The starting design was a 68-residue minibinder modelled against methylthioribulose-1-phosphate dehydratase from Gammaproteobacteria. All structures and outcomes described here were computed, not measured in a laboratory.

Target sequence: MGFDDVLATDLAGNSLEPGKKPSAETLLHTQLYAWNPAIGAVLHTHSVNATVLSRLVRGDRLVLQDYELQKAFAGVTTHEGQVEVPIFDNDQDIARLASRVQPWLEAHPHCPGYLIRGHGLYTWGARMSDALRQVEAFEFLFECELKVLSLSR

Starting binder: QRDPDRGGRYEIDSVMPRADSEEEAREQARELVRALRRNFGSSSSRGERAVSVMFLINGEYFELTLYF

Predicted starting complex, target first:
């Protein structure tokens, strides 16, 4: 049985069960759609690299600079600029977390993603393929940053 | 499962694509499954690897579990 068969059946014949409520985390997704109408897909991921890096960076943002792969992010055409990735403290109260994210989004219309400290990444794109490419770019850059930090000790 | 040609390993915890129709939502789900299979392979048994996908279609939420 292929995964495509399961997907087609689920989409064609199975709606959400009656009475099922969206998870609390849904707010972190819908917030982004409200902020930027061009977003067509939002991804939340967990990884060792994102988790560890978000704990090692002590400030409120990770700055990515001088990597060729930065050009994968929208609005970045050279490796010579900076890409800022904000880091928000983890919070089980999702509404409170979203309220801390909102001012950053309003101030940074080209924000490509954000980290939740000790937790993971939120990133997005105009289409699913764009969002998936951004996850790959972030994960490569996170690993680069971790190796740089390890060698700087 | 290791993949030496890619950066660090990650797992998609949740996905919420915007879709204007069921047909668009199905295409995005297929794209996601293809990307997951390409990046992680199909080495696990069915039902052991899954991702929750939540679609927003015409202002309503639909949640699906995709297996890969």
């Amino acid at each position: 049985m292929g995964f495509d068969d399961v997907l087609a059946t689920d989409l064609a014949g199975n709606s959400l069960e009656p009475g099922k409520k969206p998870s609390a985390e849904t707010l972190l997704h819908t917030q982004l759609y409200a902020w930027n109408p061009a977003i067509g897909a939002v991804l939340h991921t967990h990884s060792v690299n994102a988790t560890v890096l978000s704990r090692l960076v002590r400030g409120d943002r990770l700055v990515l600079q001088d990597y060729e792969l930065q050009k994968a992010f929208a609005g970045v055409t050279t490796h010579e600029g900076q890409v800022e990735v904000p880091i928000f403290d983890n919070d089980q109260d999702i509404a409170r977390l979203a309220s801390r994210v909102q001012p950053w989004l309003e101030a940074h219309p080209h924000c490509p993603g954000y980290l939740i400290r000790g937790h993971g990444l939120y990133t997005w794109g105009a289409r699913m393929s764009d969002a998936l490419r951004q996850v790959e770019a972030f994960e490569f850059l996170f690993e680069c940053e971790l190796k740089v930090l390890s060698l700087s000790r | 499962q290791r993949d030496p040609d890619r950066g660090g390993r990650y797992e998609i915890d949740s996905v919420m694509p915007r879709a204007d129709s069921e047909e668009e939502a199905r295409e995005q789900a297929r794209e996601l499954v293809r990307a997951l299979r390409r990046n992680f392979g199909s080495s696990s048994s069915r039902g052991e690897r899954a991702v929750s996908v939540m679609f927003l279609i015409n202002g309503e939420y639909f949640e699906l579990t995709l297996y890969f």

The binder's first strand paired with a target strand, forming backbone hydrogen bonds to G40, V42, H44 and H46. Its second helix lay against target M128, S129 and L132, while its third strand reached target L11, L16 and P22. This design was the first lead, and each variant made substitutions in the current lead.

## Variant 1: M16H+R18E

Predicted affinity fell sharply with M16H+R18E. On the binder's first strand, M16 had nestled among target T26, H29, T30 and Y33, and R18 had hydrogen-bonded to the backbone of target Y33 and P37. The variant could not be placed reliably. Histidine may fit that patch poorly, and glutamate cannot donate hydrogen bonds to backbone carbonyls.

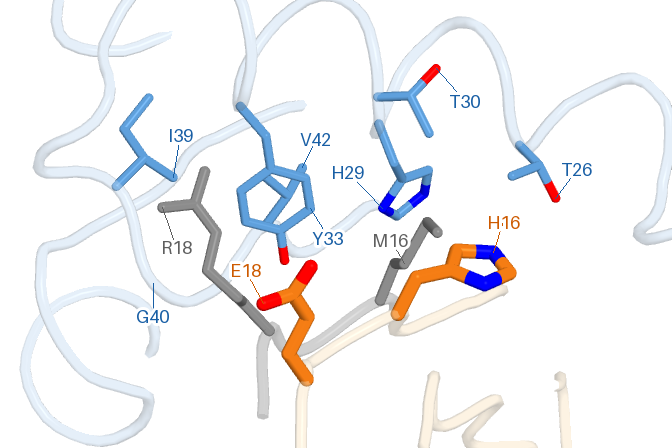
M16H+R18E, with old side chains in gray, new ones in orange, and target residues including H29, Y33 and G40 in blue. Each close-up shows one of several predicted models, with close polar atoms joined by dashes; the discussion ignores those that don't recur across predictions.

## Variant 2: R18Y+L66M

R18Y+L66M scored below the current lead, and its position on the target was uncertain. Binder L66, on the third strand, had only grazed target L7, so losing arginine's reach and hydrogen bonds seems the likelier cause.

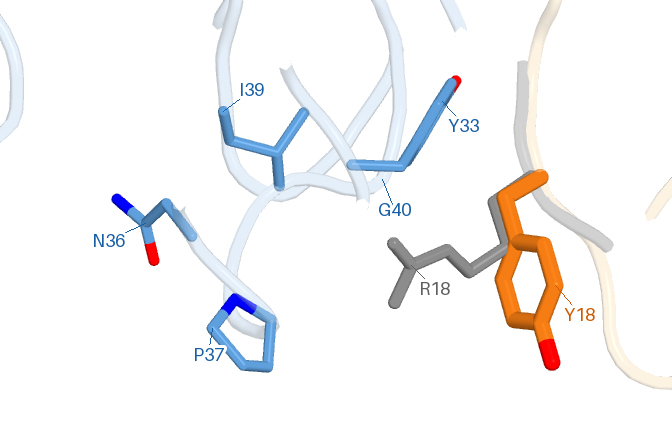
R18Y with target Y33, N36, P37, I39 and G40.

## Variant 3: M16V+F68W

M16V+F68W was predicted to weaken binding, and no dependable complex emerged. Valine favors strands but may be too short to reach target T30 and Y33 as methionine had. The binder's terminal F68 had no lasting contact, though a bulkier tryptophan could also have contributed.

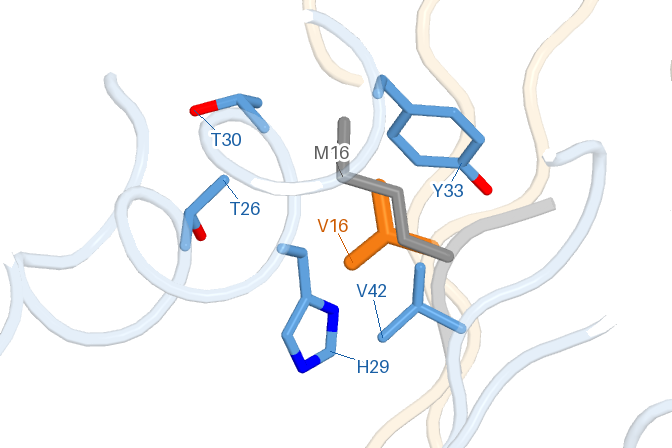
M16V with target T26, H29, T30, Y33 and V42.

## Variant 4: Y10Q+A35K

Y10Q+A35K scored far below the current lead. The binder's loop residue Y10 had rested against target T45, V135 and E139 and hydrogen-bonded to E136, while its helical A35 had met target L132. With the new arrangement unresolved, lost aromatic surface and crowding by lysine are both plausible explanations.

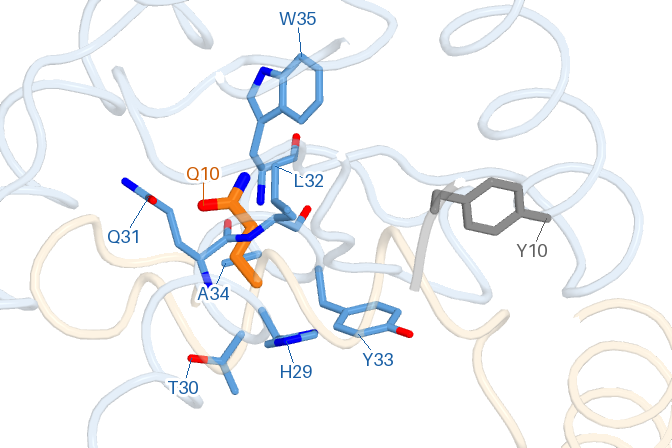
Y10Q overlaid on the earlier pose, with target residues H29 through W35.

## Variant 5: Y10M+E31R

With Y10M+E31R, predicted affinity fell, and the binder found no clear placement. Methionine lacks the ring and hydroxyl that tyrosine had presented to target V135 and E136. Reversing the charge of binder E31, on the second helix, may also have cost its hydrogen bonds to target S129.

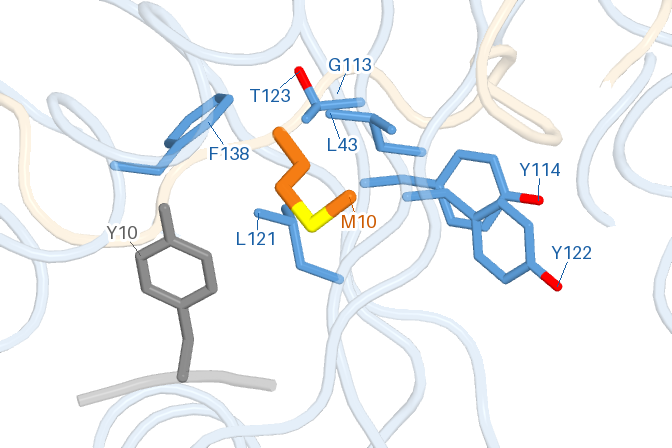
Y10M overlaid on the earlier pose, with target residues including L43, Y122 and F138.

## Variant 6: I12K+V15L

I12K+V15L was predicted to weaken binding greatly. In the binder's pairing strand, I12 had contacted target T45, and V15 had fitted against target L43 and M128. The new contacts could not be established, but added charge or extra bulk may have disturbed the pairing.

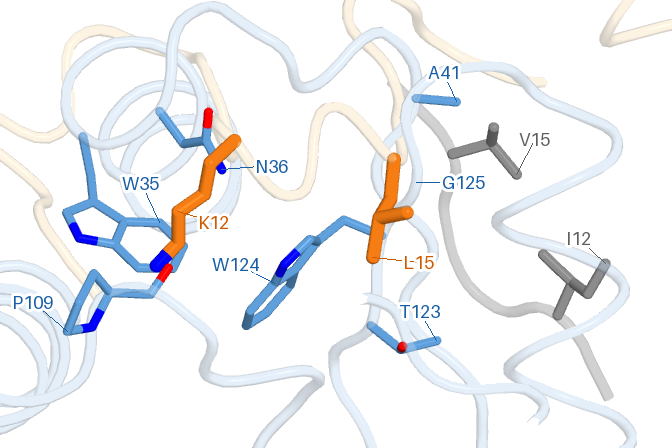
I12K+V15L overlaid on the earlier pose, with target residues including W35, A41 and W124.

## Variant 7: L32Q+Y61F

Predicted affinity dropped with L32Q+Y61F, which gave no trustworthy pose. Binder L32 had made hydrophobic contact from the second helix to target M128 and L132, a patch that polar glutamine probably suits less well. Binder Y61, previously against target P22, T26 and T30, kept its ring and lost only the hydroxyl.

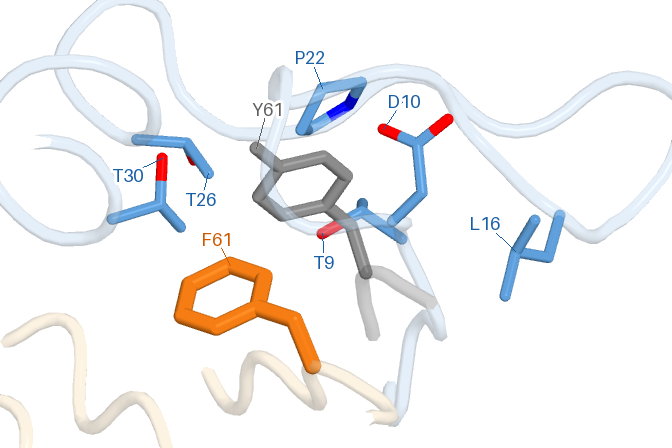
Y61F with target residues including P22, T26 and T30.

## Variant 8: I12E+Y67F

I12E+Y67F brought a steep fall in predicted affinity and left the binding mode undefined. Binder Y67, on the third strand, had merely brushed target V6. Suspicion therefore falls on binder position 12, where a charge had again replaced the hydrophobic side chain beside target T45.

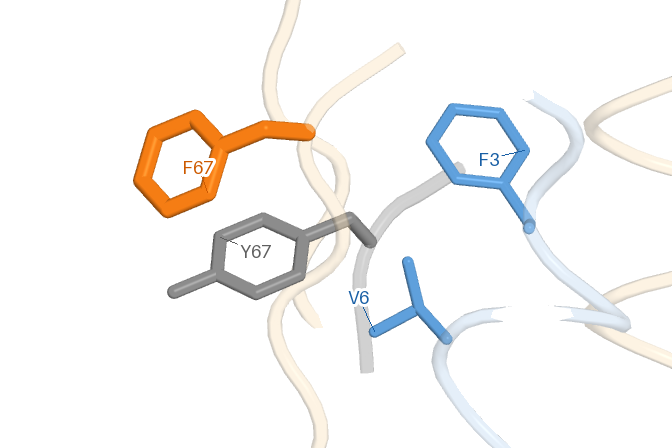
Y67F overlaid on the earlier pose, with target F3 and V6.

## Variant 9: Y10E+F68H

Y10E+F68H scored below the current lead and could not be positioned with confidence. Binder F68 had no persistent contact to lose. Glutamate in place of binder Y10, however, would sit near target E136 and E139, where like charges could repel.

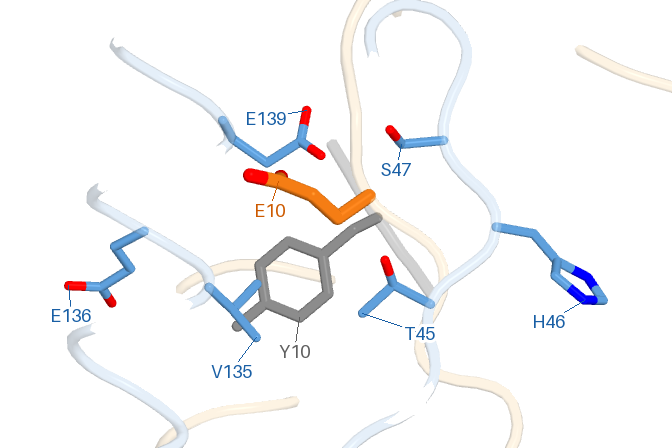
Y10E with target residues including T45, V135, E136 and E139.

## Variant 10: D13N+L64F

D13N+L64F was predicted to weaken binding. Binder D13 had lain against target H44 and H46, close to the like charge of target E25, and binder L64 had touched target L11. Any relief from repulsion may have been outweighed by poorer histidine contacts or phenylalanine's bulk, but the modelled complex was too uncertain to tell.

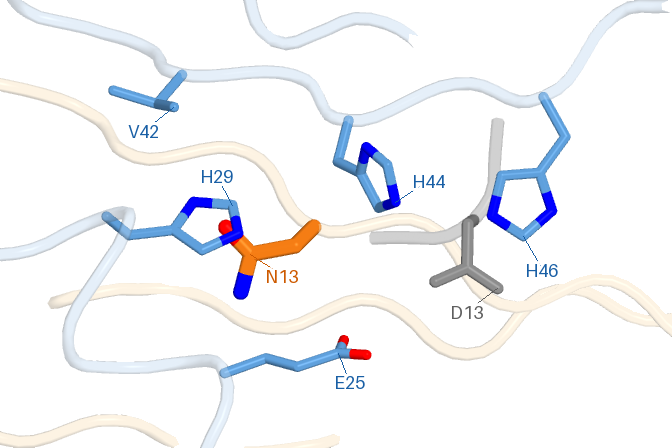
D13N overlaid on the earlier pose, with target residues including E25, H44 and H46.

## Variant 11: R26L+E63V

Predicted affinity rose with R26L+E63V, which became the current lead. On the binder's second helix, L26 lightly touched target F3, whereas arginine had made no regular contact. On its third strand, V63 gave up glutamate's faint contacts with target L16 and K20.

Elsewhere, binder Q28 settled against target M128 and hydrogen-bonded to its backbone, while binder R18 lost a backbone hydrogen bond to target Y33. The benefit may thus have been indirect, and neither substitution can be credited alone.

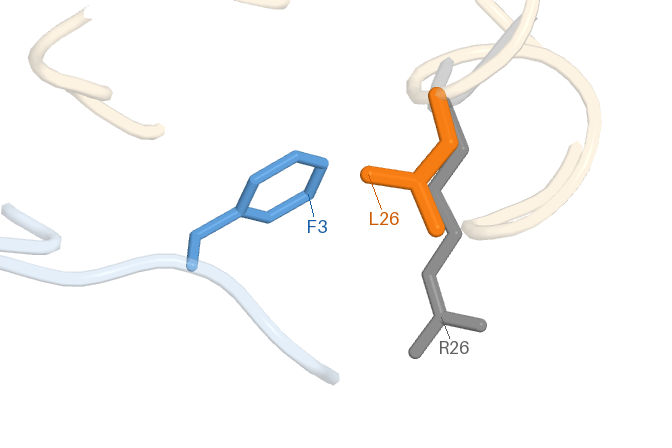
R26L with target F3, the old binder overlaid on the new pose.

## Variant 12: Y10F+E31K

Y10F+E31K scored far below the current lead. Binder Y10 had contacted target T45, V135, E136 and E139, and binder E31 had met target S129, but neither replacement held a contact. The binder shifted, its Q28 leaving target M128 and its M54 meeting target H29. The missing hydroxyl, a positive charge near target R127, or both may have been responsible.

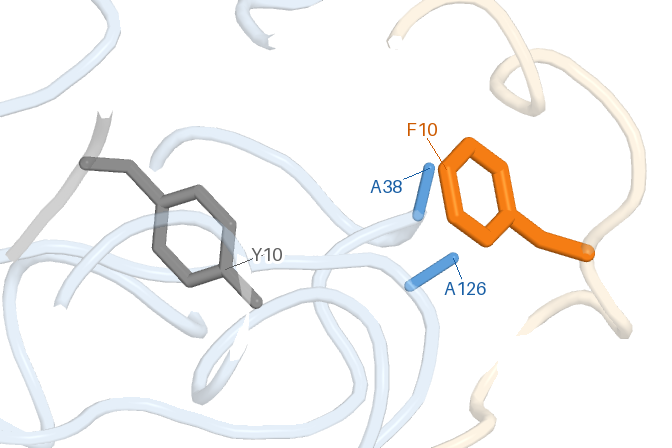
Y10F with target A38 and A126, the old binder overlaid on the new pose.

## Variant 13: Y10H+M16Q

Predicted affinity fell heavily with Y10H+M16Q, and no reliable placement remained. Binder Y10 had covered target V135 and its neighbors, and binder M16 had leaned on target H29 and Y33. More polar replacements probably loosened the packing at both ends of the pairing strand.

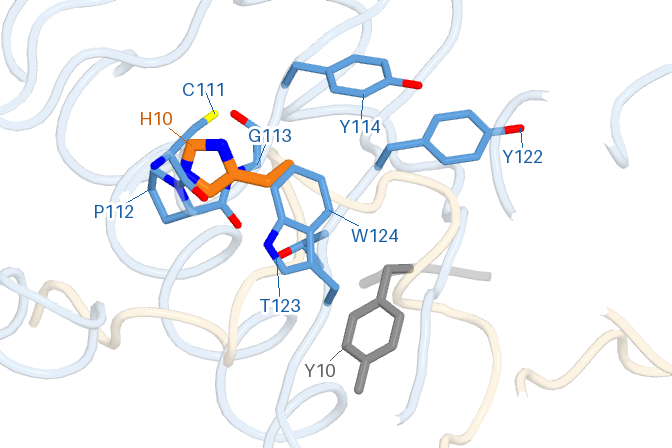
Y10H overlaid on the earlier pose, with target residues including Y114, Y122 and W124.

## Variant 14: P17A+S52P

P17A+S52P was predicted to strengthen binding greatly and was carried forward alongside R26L+E63V. Binder P17 had contacted target M128, whereas A17 sat against A41 in the target's strand. Proline restricts the backbone and lacks an amide hydrogen, so alanine may have allowed a more regular strand. Binder position 52, on the second strand, had no stable target contact before or after, but proline there could have influenced the fold.

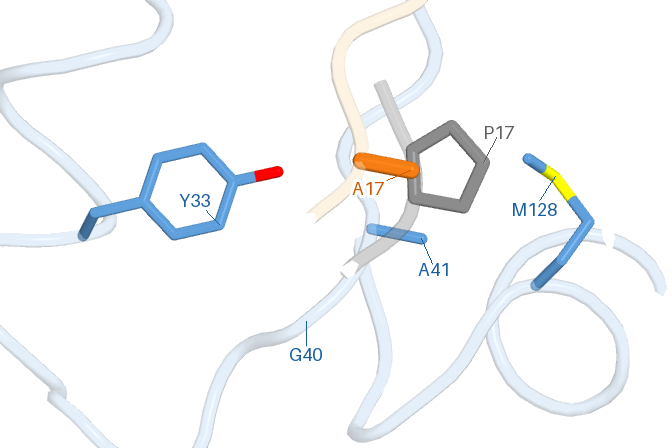
P17A with target Y33, G40, A41 and M128.

## Variant 15: I12N+Y67T

I12N+Y67T scored below the current lead. Binder I12 had skimmed target H44, T45 and L132, and N12 made similarly light contact with target L43, H44 and T45. Binder T67 newly grazed target D10, and binder Y10 regained target T45. These small changes do not readily explain the decline.

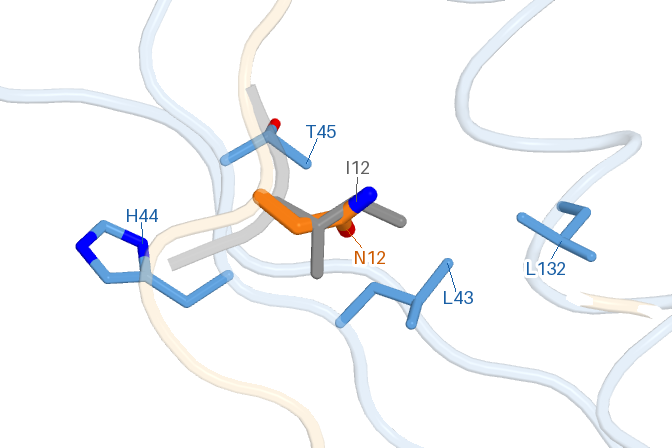
I12N with target L43, H44, T45 and L132.

## Variant 16: E60R+Y61R

E60R+Y61R left predicted affinity essentially unchanged, so the current lead was kept. On the binder's third strand, position 60 stayed out of the interface, while R61 brushed target P22, T26 and T30 where tyrosine had brushed only T30. Binder V15 lost contact with target M128, and binder E31 lost its hydrogen bond to the target's S129 backbone. The substituted positions were probably too peripheral to matter much.

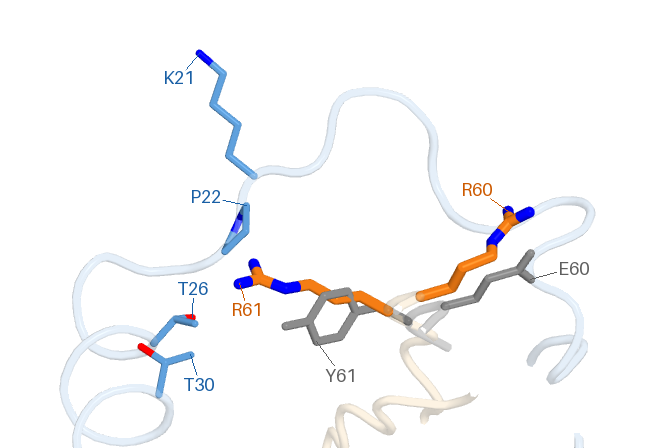
E60R+Y61R with target K21, P22, T26 and T30.

## What the target wants from a binder

The best design was variant 14, which carried P17A+R26L+S52P+E63V and scored far above the start, with a confidently predicted interface.

Final binder: QRDPDRGGRYEIDSVMARADSEEEALEQARELVRALRRNFGSSSSRGERAVPVMFLINGEYFVLTLYF

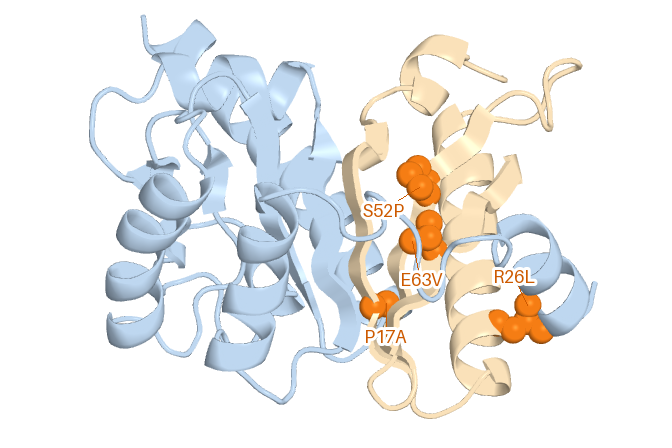
The final complex, with the target in pale blue, the binder in pale orange and the substituted side chains as orange spheres.

The predictions favor a binder strand, spanning positions 11 to 18, that pairs with target G40 through H46. Because substitutions came in pairs, individual side-chain preferences remain inferences. In and beside that strand, they point to tyrosine at 10 for target V135 and E136, hydrophobic residues at 12 and 15, and aspartate at 13 beside target H44 and H46. They also favor methionine at 16 against target H29 and Y33, alanine over proline at 17, and arginine at 18 for the target backbone at P37 and I39.

On the binder's helix, the favored pattern is nonpolar L32 and small A35 against target L132, with Q28 hydrogen-bonding to the backbone of target M128 and acidic E31 forming a salt bridge with target R127. Binder L26, P52 and V63 are worth retaining despite little direct contact, since each accompanied a predicted gain.

The predictions argue against replacing binder Y10, M16 or R18, placing charged or polar residues at 12, or putting a positive charge at 31.